# Antibody Fv variants against a Weeksellaceae peptidase

Target, a peptidase from Weeksellaceae (possibly a single domain of it): MSTHLYIATAKKQYGKLAKGMFVEITIRNASRPPTQKEVLEAINEKYGDKTAVNGLSLSNFDIAKQ

Starting Fv (heavy chain H: and light chain L:, each numbered sequentially): VH: QVQLQESGPGLVKPSETLSLTCTVSGGSISSSDDEWGWIRQPPGKGLEWIGSIYSDGQTSYNPSLKSRVTISVDTSKNQFSLKMNSMTAADTAVYYCARDSSKSVDGSPFVKTRVFDYWGQGTLVTVSS VL: QSALTQPPSVSGAPGQRVAISCTGSSANIGRGFGVHWYQQLPRTAPKLLIYGNNNRPSGVPDRFSGSQSGTSASLVITGLQPEDEADYFCQSSPPRPIVRVFGTGTKVTVL

Structure prediction before any mutation:
Amino acid sequence: MSTHLYIATAKKQYGKLAKGMFVEITIRNASRPPTQKEVLEAINEKYGDKTAVNGLSLSNFDIAKQ
Amino acid sequence: QVQLQESGPGLVKPSETLSLTCTVSGGSISSSDDEWGWIRQPPGKGLEWIGSIYSDGQTSYNPSLKSRVTISVDTSKNQFSLKMNSMTAADTAVYYCARDSSKSVDGSPFVKTRVFDYWGQGTLVTVSS
Amino acid sequence: QSALTQPPSVSGAPGQRVAISCTGSSANIGRGFGVHWYQQLPRTAPKLLIYGNNNRPSGVPDRFSGSQSGTSASLVITGLQPEDEADYFCQSSPPRPIVRVFGTGTKVTVL
């Protein structure tokens, strides 16, 4: 049973997404990185609806595996 | 291959402002993924990150220096610059510019780390009256 | 933001193995952002040696290797050679806050 923790951190400002905004995402029973949907939804849950709007992708974030 | 070269005065009077420029050749500063950084090293001592800048002007600074540091970029000249106010003898150091690169790790195109992969030769800045 | 802790010096005879530790905290190394290593030969700029714990750039000999566990990282030099006499610095790039943190530096002496 594997659990992997990732931190996705906004590289720089893009609209309401501020540089350094981050989410921690746990991926259970897989060793894949988080998906775009997982990151953007987590950002909006943590920082408010529409913080991460359509048009953002994983390339807007630095993703680190912990 | 990317090359970086620092330029600016080697001597600065106490309380005055240091101004350095880094000229990038063999590559474009306009890359959206890389940052461009300044690091200093007092003689015989360790390395201290000063700050980094994206080509669109967005910066990150060392919190201990942030109040007196400004980094800027001029993409038309393929250059980025450092200004540091209120210089003291403690600021005497070799100042390096470097590419603060985004590199893939963990076998994934999305898992990245930030690392200084190309460095300038460094320029000694002495703060003395 | 504290510097990463390294031993001030390590030494070995030619052909031996030396290891350099890099100790941080959960806020820098322990968050899995990868530890980088730089070699600084006398009177020269630092040169990237290892990035992301264990990746060697092209041109770096395979006798240099790195690893990370918990809040510590290690650089290992096997088959130590006279030209390896240099200062070695570790570095991490934590995202919260976004900073770049260097180690205190280790002088490697070849006996």
């Amino acid at each position: 049973m594997s659990t992997h923790l990732y931190i996705a951190t906004a590289k720089k400002q893009y609209g309401k997404l501020a540089k350094g905004m981050f989410v921690e995402i746990t991926i259970r029973n897989a060793s894949r990185p988080p998906t775009q949907k997982e990151v953007l939804e987590a950002i909006n849950e943590k920082y408010g609806d529409k913080t991460a709007v359509n048009g953002l992708s994983l390339s807007n974030f630095d993703i680190a595996k912990q | 291959q990317v090359q970086l070269q620092e330029s600016g005065p080697g001597l600065v009077k106490p309380s005055e402002t240091l101004s350095l420029t880094c000229t990038v050749s063999g590559g474009s500063i306009s890359s959206s993924d890389d940052e461009w950084g300044w690091i200093r090293q007092p003689p015989g001592k360790g390395l201290e990150w000063i700050g980094s800048i994206y080509s669109d002007g967005q910066t990150s600074y060392n919190p201990s220096l942030k109040s007196r540091v400004t980094i800027s970029v001029d993409t038309s000249k393929n250059q980025f610059s450092l200004k540091m106010n209120s210089m003291t003898a403690a600021d005497t150091a070799v100042y390096y510019c470097a590419r603060d690169s985004s590199k893939s790790v963990d076998g994934s195109p999305f898992v990245k780390t930030r690392v200084f992969d190309y460095w300038g030769q460094g320029t000694l800045v002495t703060v003395s009256s | 933001q504290s510097a990463l802790t390294q031993p001030p010096s390590v030494s070995g005879a030619p052909g031996q193995r030396v290891a350099i530790s890099c100790t941080g905290s959960s806020a820098n190394i322990g968050r899995g952002f990868g530890v980088h290593w730089y070699q600084q030969l006398p009177r020269t700029a630092p040169k990237l040696l290892i990035y992301g714990n264990n990746n060697r750039p092209s041109g770096v000999p395979d006798r240099f290797s790195g690893s990370q566990s918990g809040t510590s990282a290690s650089l290992v030099i096997t088959g130590l050679q006279p030209e390896d006499e240099a200062d070695y610095f570790c570095q991490s790039s934590p995202p919260r806050p976004i900073v770049r943190v260097f180690g205190t530096g280790t002088k490697v002496t070849v006996l």

All structures and binding effects described here were predicted by computation, and none was measured experimentally.

## 1. H:K112V, H:R114W and L:R31T

The predicted binding outcome for H:K112V, H:R114W and L:R31T together, compared with the starting design, was a loss. In CDR-H3, H:K112 had formed a backbone hydrogen bond with target I63, while H:R114 had made a salt bridge with D62 and lain near the like-charged K11. In CDR-L1, L:R31 had packed against and hydrogen-bonded to Q66. The mutant could not be placed reliably on the target. Removing the salt bridge may have contributed, but the effects could not be separated, and the starting design was retained.

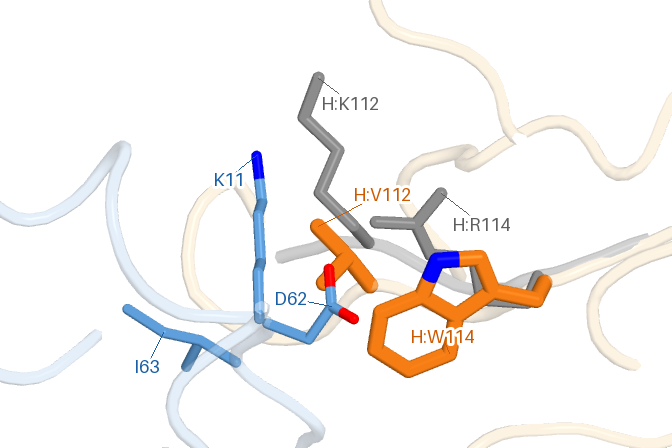
H:K112V and H:R114W laid onto the earlier pose near target K11, D62 and I63, with old side chains in gray, new ones in orange and target residues in blue. In every panel, a dashed line is a polar contact in that particular model; some don't hold up in repeat predictions, and the text doesn't count them.

## 2. L:R31F

The modelled interaction of the L:R31F mutant gained strength over the starting design. Phenylalanine gave up the backbone hydrogen bond to target Q66 but still packed against that residue, and it also reached I7. Covering this nonpolar strand residue with a ring probably outweighed both the lost bond and a new like-charge approach between H:D33 and target D62. The replacement was carried forward.

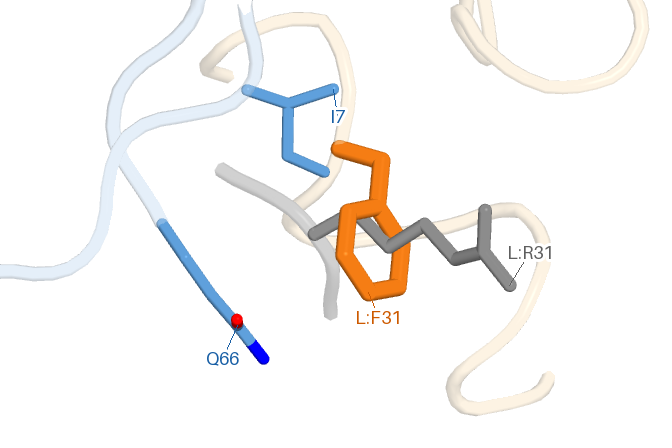
L:R31F with target I7 and Q66.

## 3. H:D56L

In the H:D56L mutant, the binder's predicted hold on the target was much weaker than in the best design so far. H:D56, in CDR-H2, had packed against target K12 and formed a salt bridge with it. Leucine is similar in size but cannot pair with a charge, and no dependable binding geometry emerged. The acidic group therefore appeared important, and aspartate was kept.

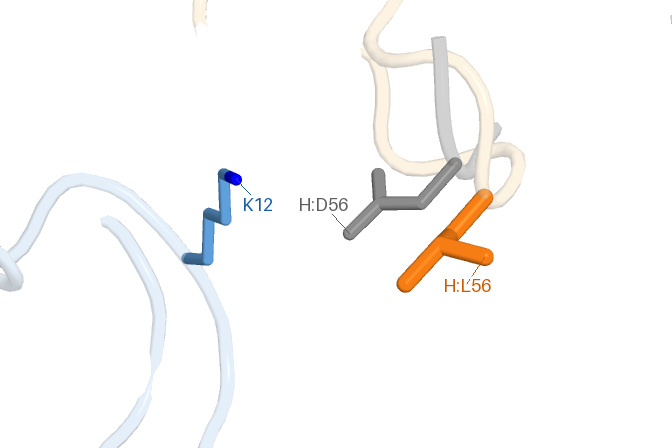
H:D56L with target K12.

## 4. L:F31I

With L:F31I, predicted binding went down. L:F31 had rested against target I7 and Q66, whereas the isoleucine mutant had no clearly defined position on the target. Nonpolar character alone seemed insufficient, perhaps because a shorter, branched side chain could not span the same surface. Phenylalanine stayed.

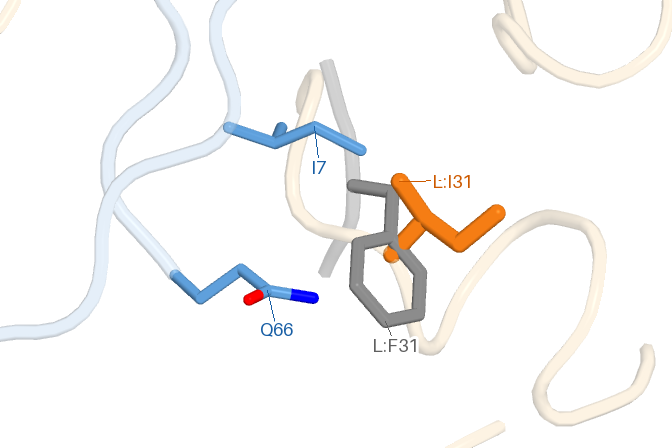
L:F31I with target I7 and Q66.

## 5. H:Q58Y

The computed outcome for H:Q58Y, against the best design so far, was a large loss. H:Q58 of CDR-H2 had packed on the target loop at K12 and Q13 and hydrogen-bonded to the Q13 backbone. The mutant's placement was uncertain. A bulky, rigid ring would probably struggle to fit where the flexible glutamine had, and the replacement was dropped.

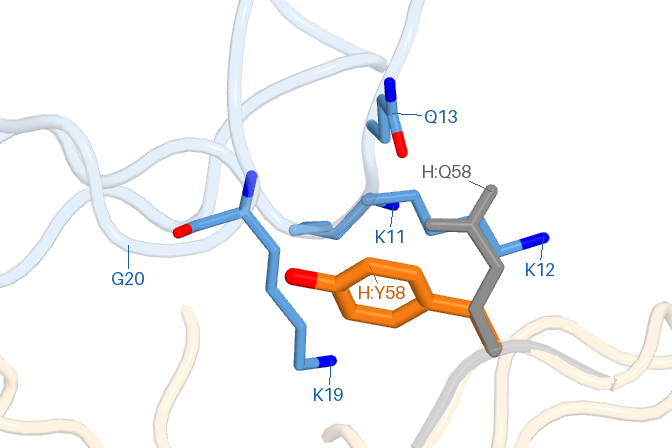
H:Q58Y laid onto the earlier pose near target K11, K12, Q13, K19 and G20.

## 6. L:F31V

The interaction made by the L:F31V mutant was predicted to lose strength against the best design so far. No reliable arrangement replaced the packing of L:F31 on target I7 and Q66. Like isoleucine, valine branches close to the backbone and presumably lacked the reach and flat face of the ring. It was not adopted.

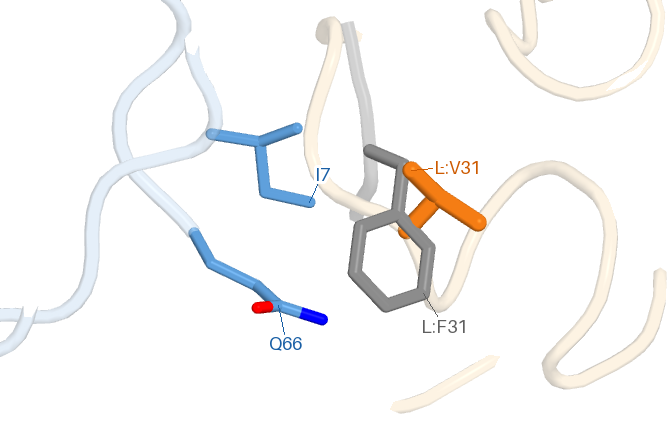
L:F31V with target I7 and Q66.

## 7. H:Q58E

In the H:Q58E mutant, the modelled hold on the target was essentially unchanged. Glutamate still packed on target K12 but lost both the packing and the backbone hydrogen bond at Q13, and H:Y54 no longer packed on K11. No salt bridge formed, although general attraction to this lysine-rich loop may have offset the losses. Glutamine was retained.

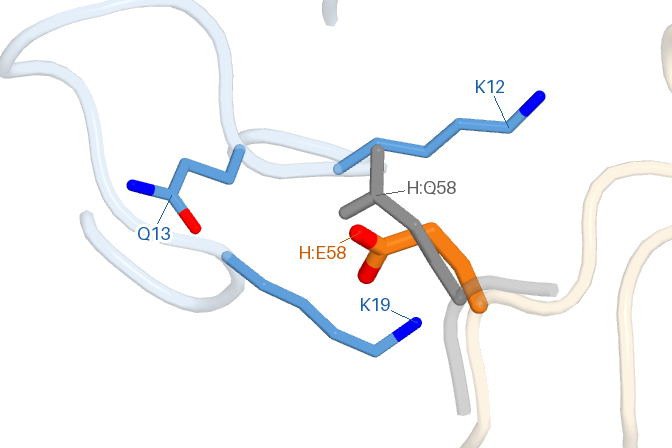
H:Q58E with target K12, Q13 and K19.

## 8. H:Y54H

Predicted binding fell sharply with H:Y54H. The CDR-H2 tyrosine had lain against target K11 and K12, and the histidine mutant yielded no trustworthy complex. A tyrosine ring offers a broad, electron-rich face to lysine side chains, which the smaller, more polar histidine probably could not match. Tyrosine remained.

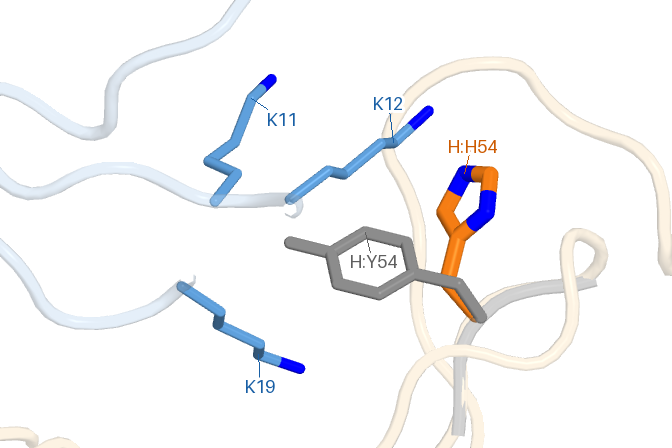
H:Y54H with target K11, K12 and K19.

## 9. H:T59I, H:R114W and L:R96F

For H:T59I, H:R114W and L:R96F combined, the predicted outcome relative to the best design so far was a large loss. H:T59 of CDR-H2 had only grazed target K19. H:R114 had formed a salt bridge with D62, and L:R96 of CDR-L3 had formed one with E24 while packing on F22. The mutant's binding mode was unresolved. Removing the partners of these acidic residues was a plausible cause, though no replacement was tested alone, and none was kept.

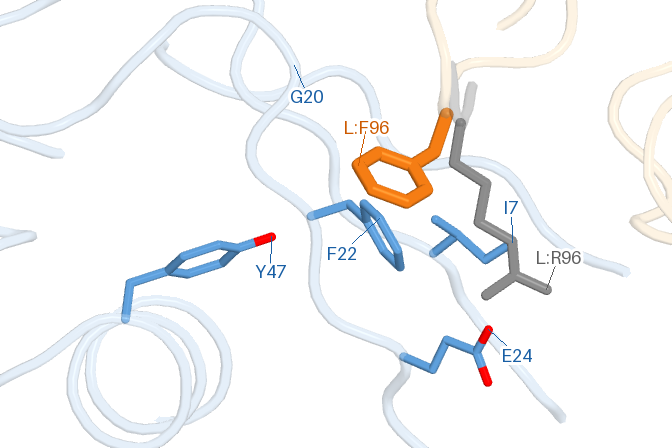
L:R96F laid onto the earlier pose near target I7, G20, F22, E24 and Y47.

## 10. H:S60F

The computed interaction of the H:S60F mutant lost strength against the best design so far. H:S60, in CDR-H2, had hydrogen-bonded to target K19. Phenylalanine has no hydroxyl for that bond and may also have crowded the site, although the complex was too uncertain to show this. Serine was kept.

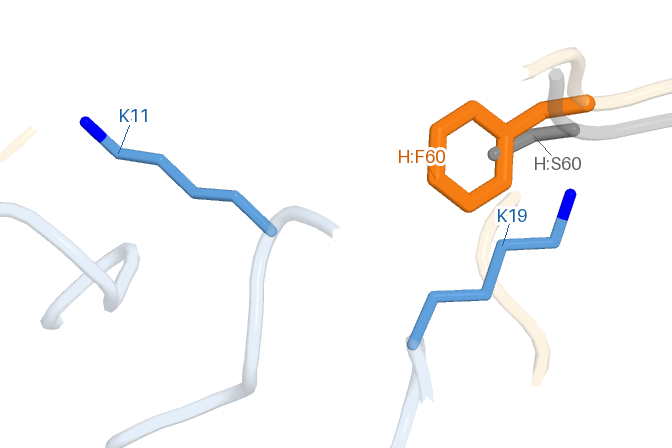
H:S60F with target K11 and K19.

## 11. H:E35Y, H:F110M and L:P95R

With H:E35Y, H:F110M and L:P95R, the binder's expected hold on the target was far weaker. H:E35 of CDR-H1 had made only marginal contact with target K19, H:F110 of CDR-H3 had packed on L58, and L:P95 of CDR-L3 had packed on I7. No convincing placement was found. The mutant removed an acid near a lysine, lost a ring and put a charge beside a nonpolar residue, any of which could have mattered. It was set aside.

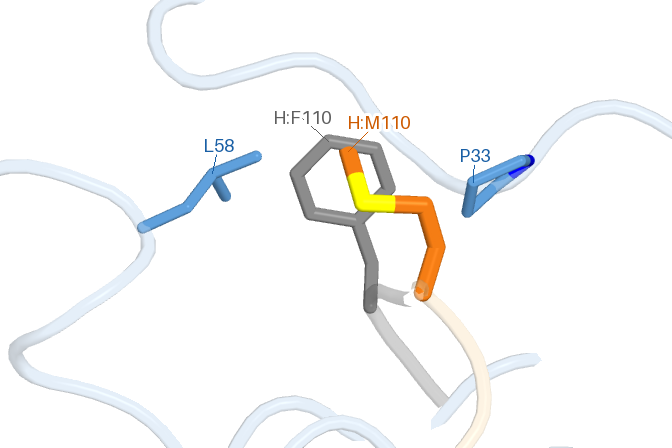
H:F110M laid onto the earlier pose near target P33 and L58.

## 12. L:P95I

Predicted binding went up with L:P95I. Proline had packed only on target I7, whereas isoleucine also covered T9 and F22, a largely nonpolar patch of strand surface that probably suited its larger side chain. L:G32 gained a backbone hydrogen bond to target Q66, while L:I98 lost its packing on T9. This mutant, which also carried L:R31F, became the best design so far.

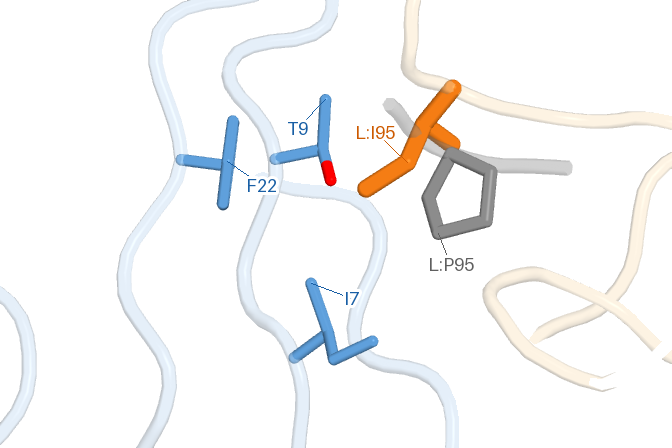
L:P95I with target I7, T9 and F22.

## 13. L:F31R

The modelled outcome for the reversion L:F31R, compared with the best design so far, was a loss. In this background, the ring had packed on target I7, F22 and E24. Arginine exchanged that packing for a salt bridge with E24, which apparently did not compensate for the uncovered nonpolar surface. Phenylalanine was retained.

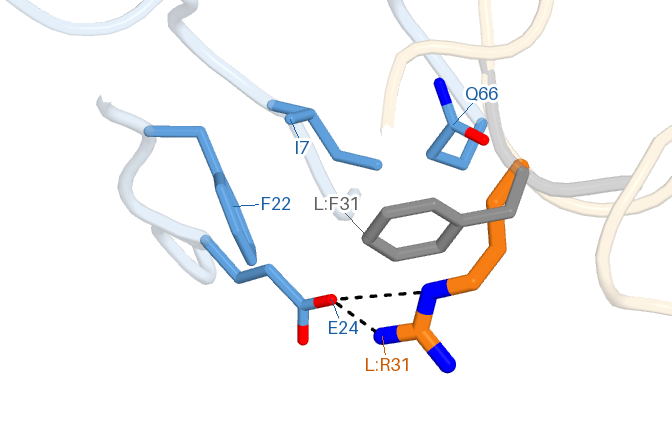
L:F31R with target I7, F22, E24 and Q66.

## 14. H:K112R

The interaction made by the H:K112R mutant was predicted to keep about the strength of the best design so far. Lysine and arginine made the same backbone-to-backbone hydrogen bond with target I63. Since that bond did not involve the side chain, exchanging one long basic residue for another presumably mattered little. Lysine stayed.

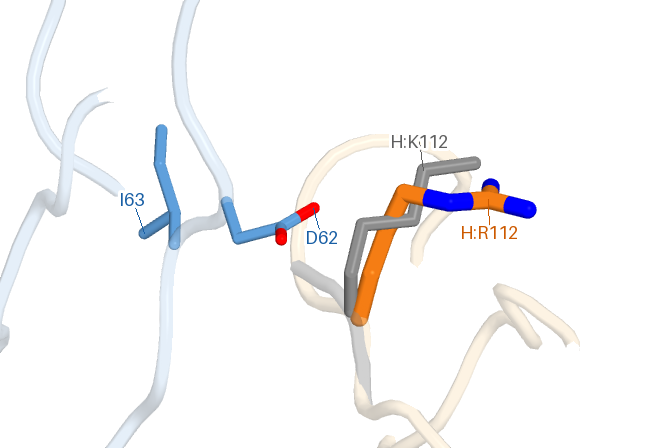
H:K112R with target D62 and I63.

## 15. H:V111F

In the H:V111F mutant, the predicted hold on the target was stronger. In the preceding design, this CDR-H3 valine had packed only on target A64; the ring extended across Y6, I63, A64 and K65. L:F31 gained packing on target L5 and Q66 while leaving F22, and L:I95 gained a backbone hydrogen bond to T9. The broader packing apparently outweighed the loss of the salt bridge from H:D106 to K65 and the backbone bond from H:K112 to I63. The replacement was carried forward.

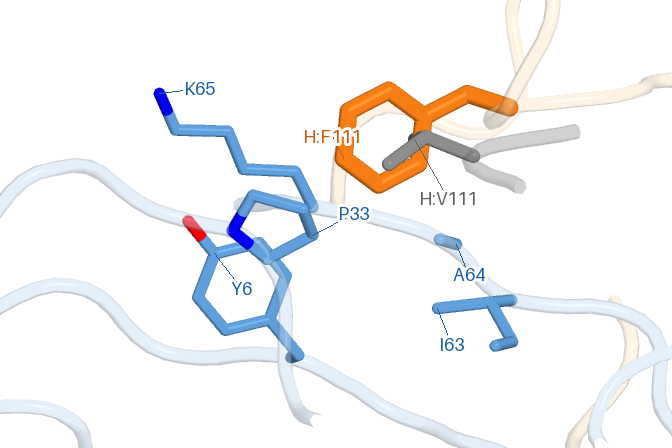
H:V111F with target Y6, P33, I63, A64 and K65.

## 16. H:D56I, H:T59R and L:F33Y

With H:D56I, H:T59R and L:F33Y together, computed binding dropped steeply. H:D56 had paired with target K12, H:T59 had made a backbone hydrogen bond to K19, and L:F33 of CDR-L1 had packed on A64. The mutant could not be positioned with confidence. Removal of the aspartate echoed H:D56L, and the new arginine may have been repelled by K19, but individual effects were unresolved. None was adopted.

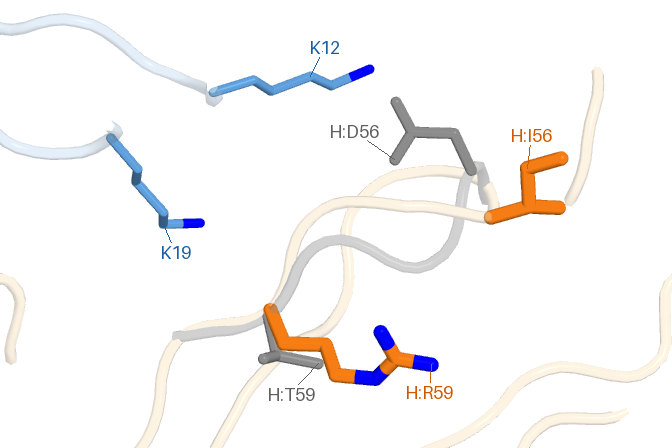
H:D56I and H:T59R laid onto the earlier pose near target K12 and K19.

## 17. H:K112T, L:F31R and L:S93T

The predicted outcome for H:K112T, L:F31R and L:S93T, against the best design so far, was a gain. H:K112 had been in only slight contact with target I63; threonine restored the backbone bond there and added a hydrogen bond to D62. L:R31 traded the ring's packing on target L5, I7 and Q66 for a salt bridge with E24. Neither serine nor threonine at L:93, in CDR-L3, contacted the target consistently.

Elsewhere, H:E35 gained a salt bridge with target K19, H:Y54 a hydrogen bond to the K11 backbone, and H:S102 a hydrogen bond to D62. H:R114 no longer lay close to the like-charged K11. H:D56 lost its packing on K12, and H:T59 its backbone bond to K19. The added polar contacts may explain the gain, but no single replacement could be credited, especially as L:F31R alone had been unfavorable in an earlier background. All three were kept.

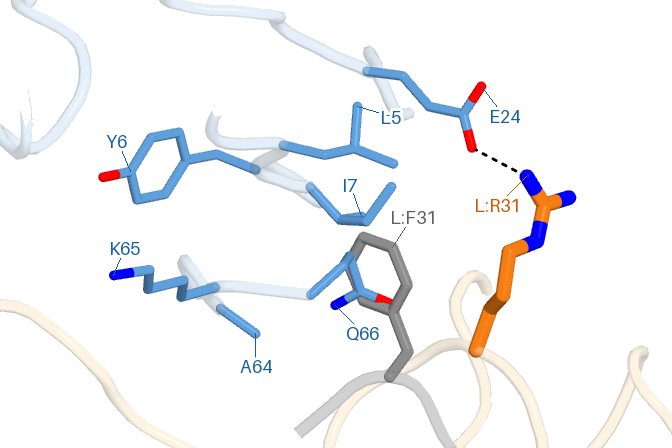
L:F31R with target L5, Y6, I7, E24, A64, K65 and Q66.

## Final design and target preferences

Mutant 17 was the best design overall, with a confidently modelled interface and much better predicted binding than the starting design. It carried H:V111F, H:K112T, L:S93T and L:P95I, while L:31 had returned to arginine.

Final sequence: VH: QVQLQESGPGLVKPSETLSLTCTVSGGSISSSDDEWGWIRQPPGKGLEWIGSIYSDGQTSYNPSLKSRVTISVDTSKNQFSLKMNSMTAADTAVYYCARDSSKSVDGSPFFTTRVFDYWGQGTLVTVSS VL: QSALTQPPSVSGAPGQRVAISCTGSSANIGRGFGVHWYQQLPRTAPKLLIYGNNNRPSGVPDRFSGSQSGTSASLVITGLQPEDEADYFCQSTPIRPIVRVFGTGTKVTVL

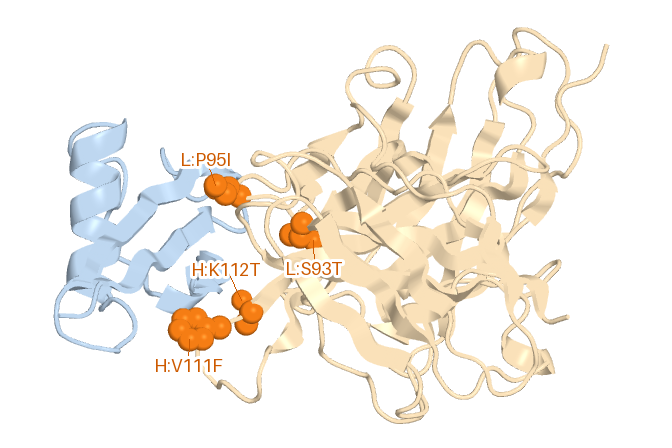
The final complex, with the target in pale blue, the binder in pale orange and side chains that differ from the start as orange spheres.

The predictions favored ample nonpolar side chains over the target's strands: phenylalanine at H:111 against Y6 and I63 to K65, and isoleucine at L:95 against I7 and F22. L:F33 also packed on this surface. At L:31, phenylalanine was the best choice among single replacements, arginine paired with E24 in the final combination, and short branched residues fared poorly.

At the target's loop lysines, the predictions favored acidic and hydrogen-bonding partners. H:D33 paired with K11, H:D56 with K12, and H:E35 and H:S60 with K19, while H:Y54 lay against K12. H:58 accepted glutamine or glutamate. Target D62 was met by the charge of H:R114 and by hydrogen bonds from H:S102 and H:T112, though their separate contributions were not established. The predictions argued against nonpolar residues at H:56, bulky rings at H:58 or H:60, and histidine at H:54. Less directly, because it occurred only in combinations, they also disfavored tryptophan in place of H:R114.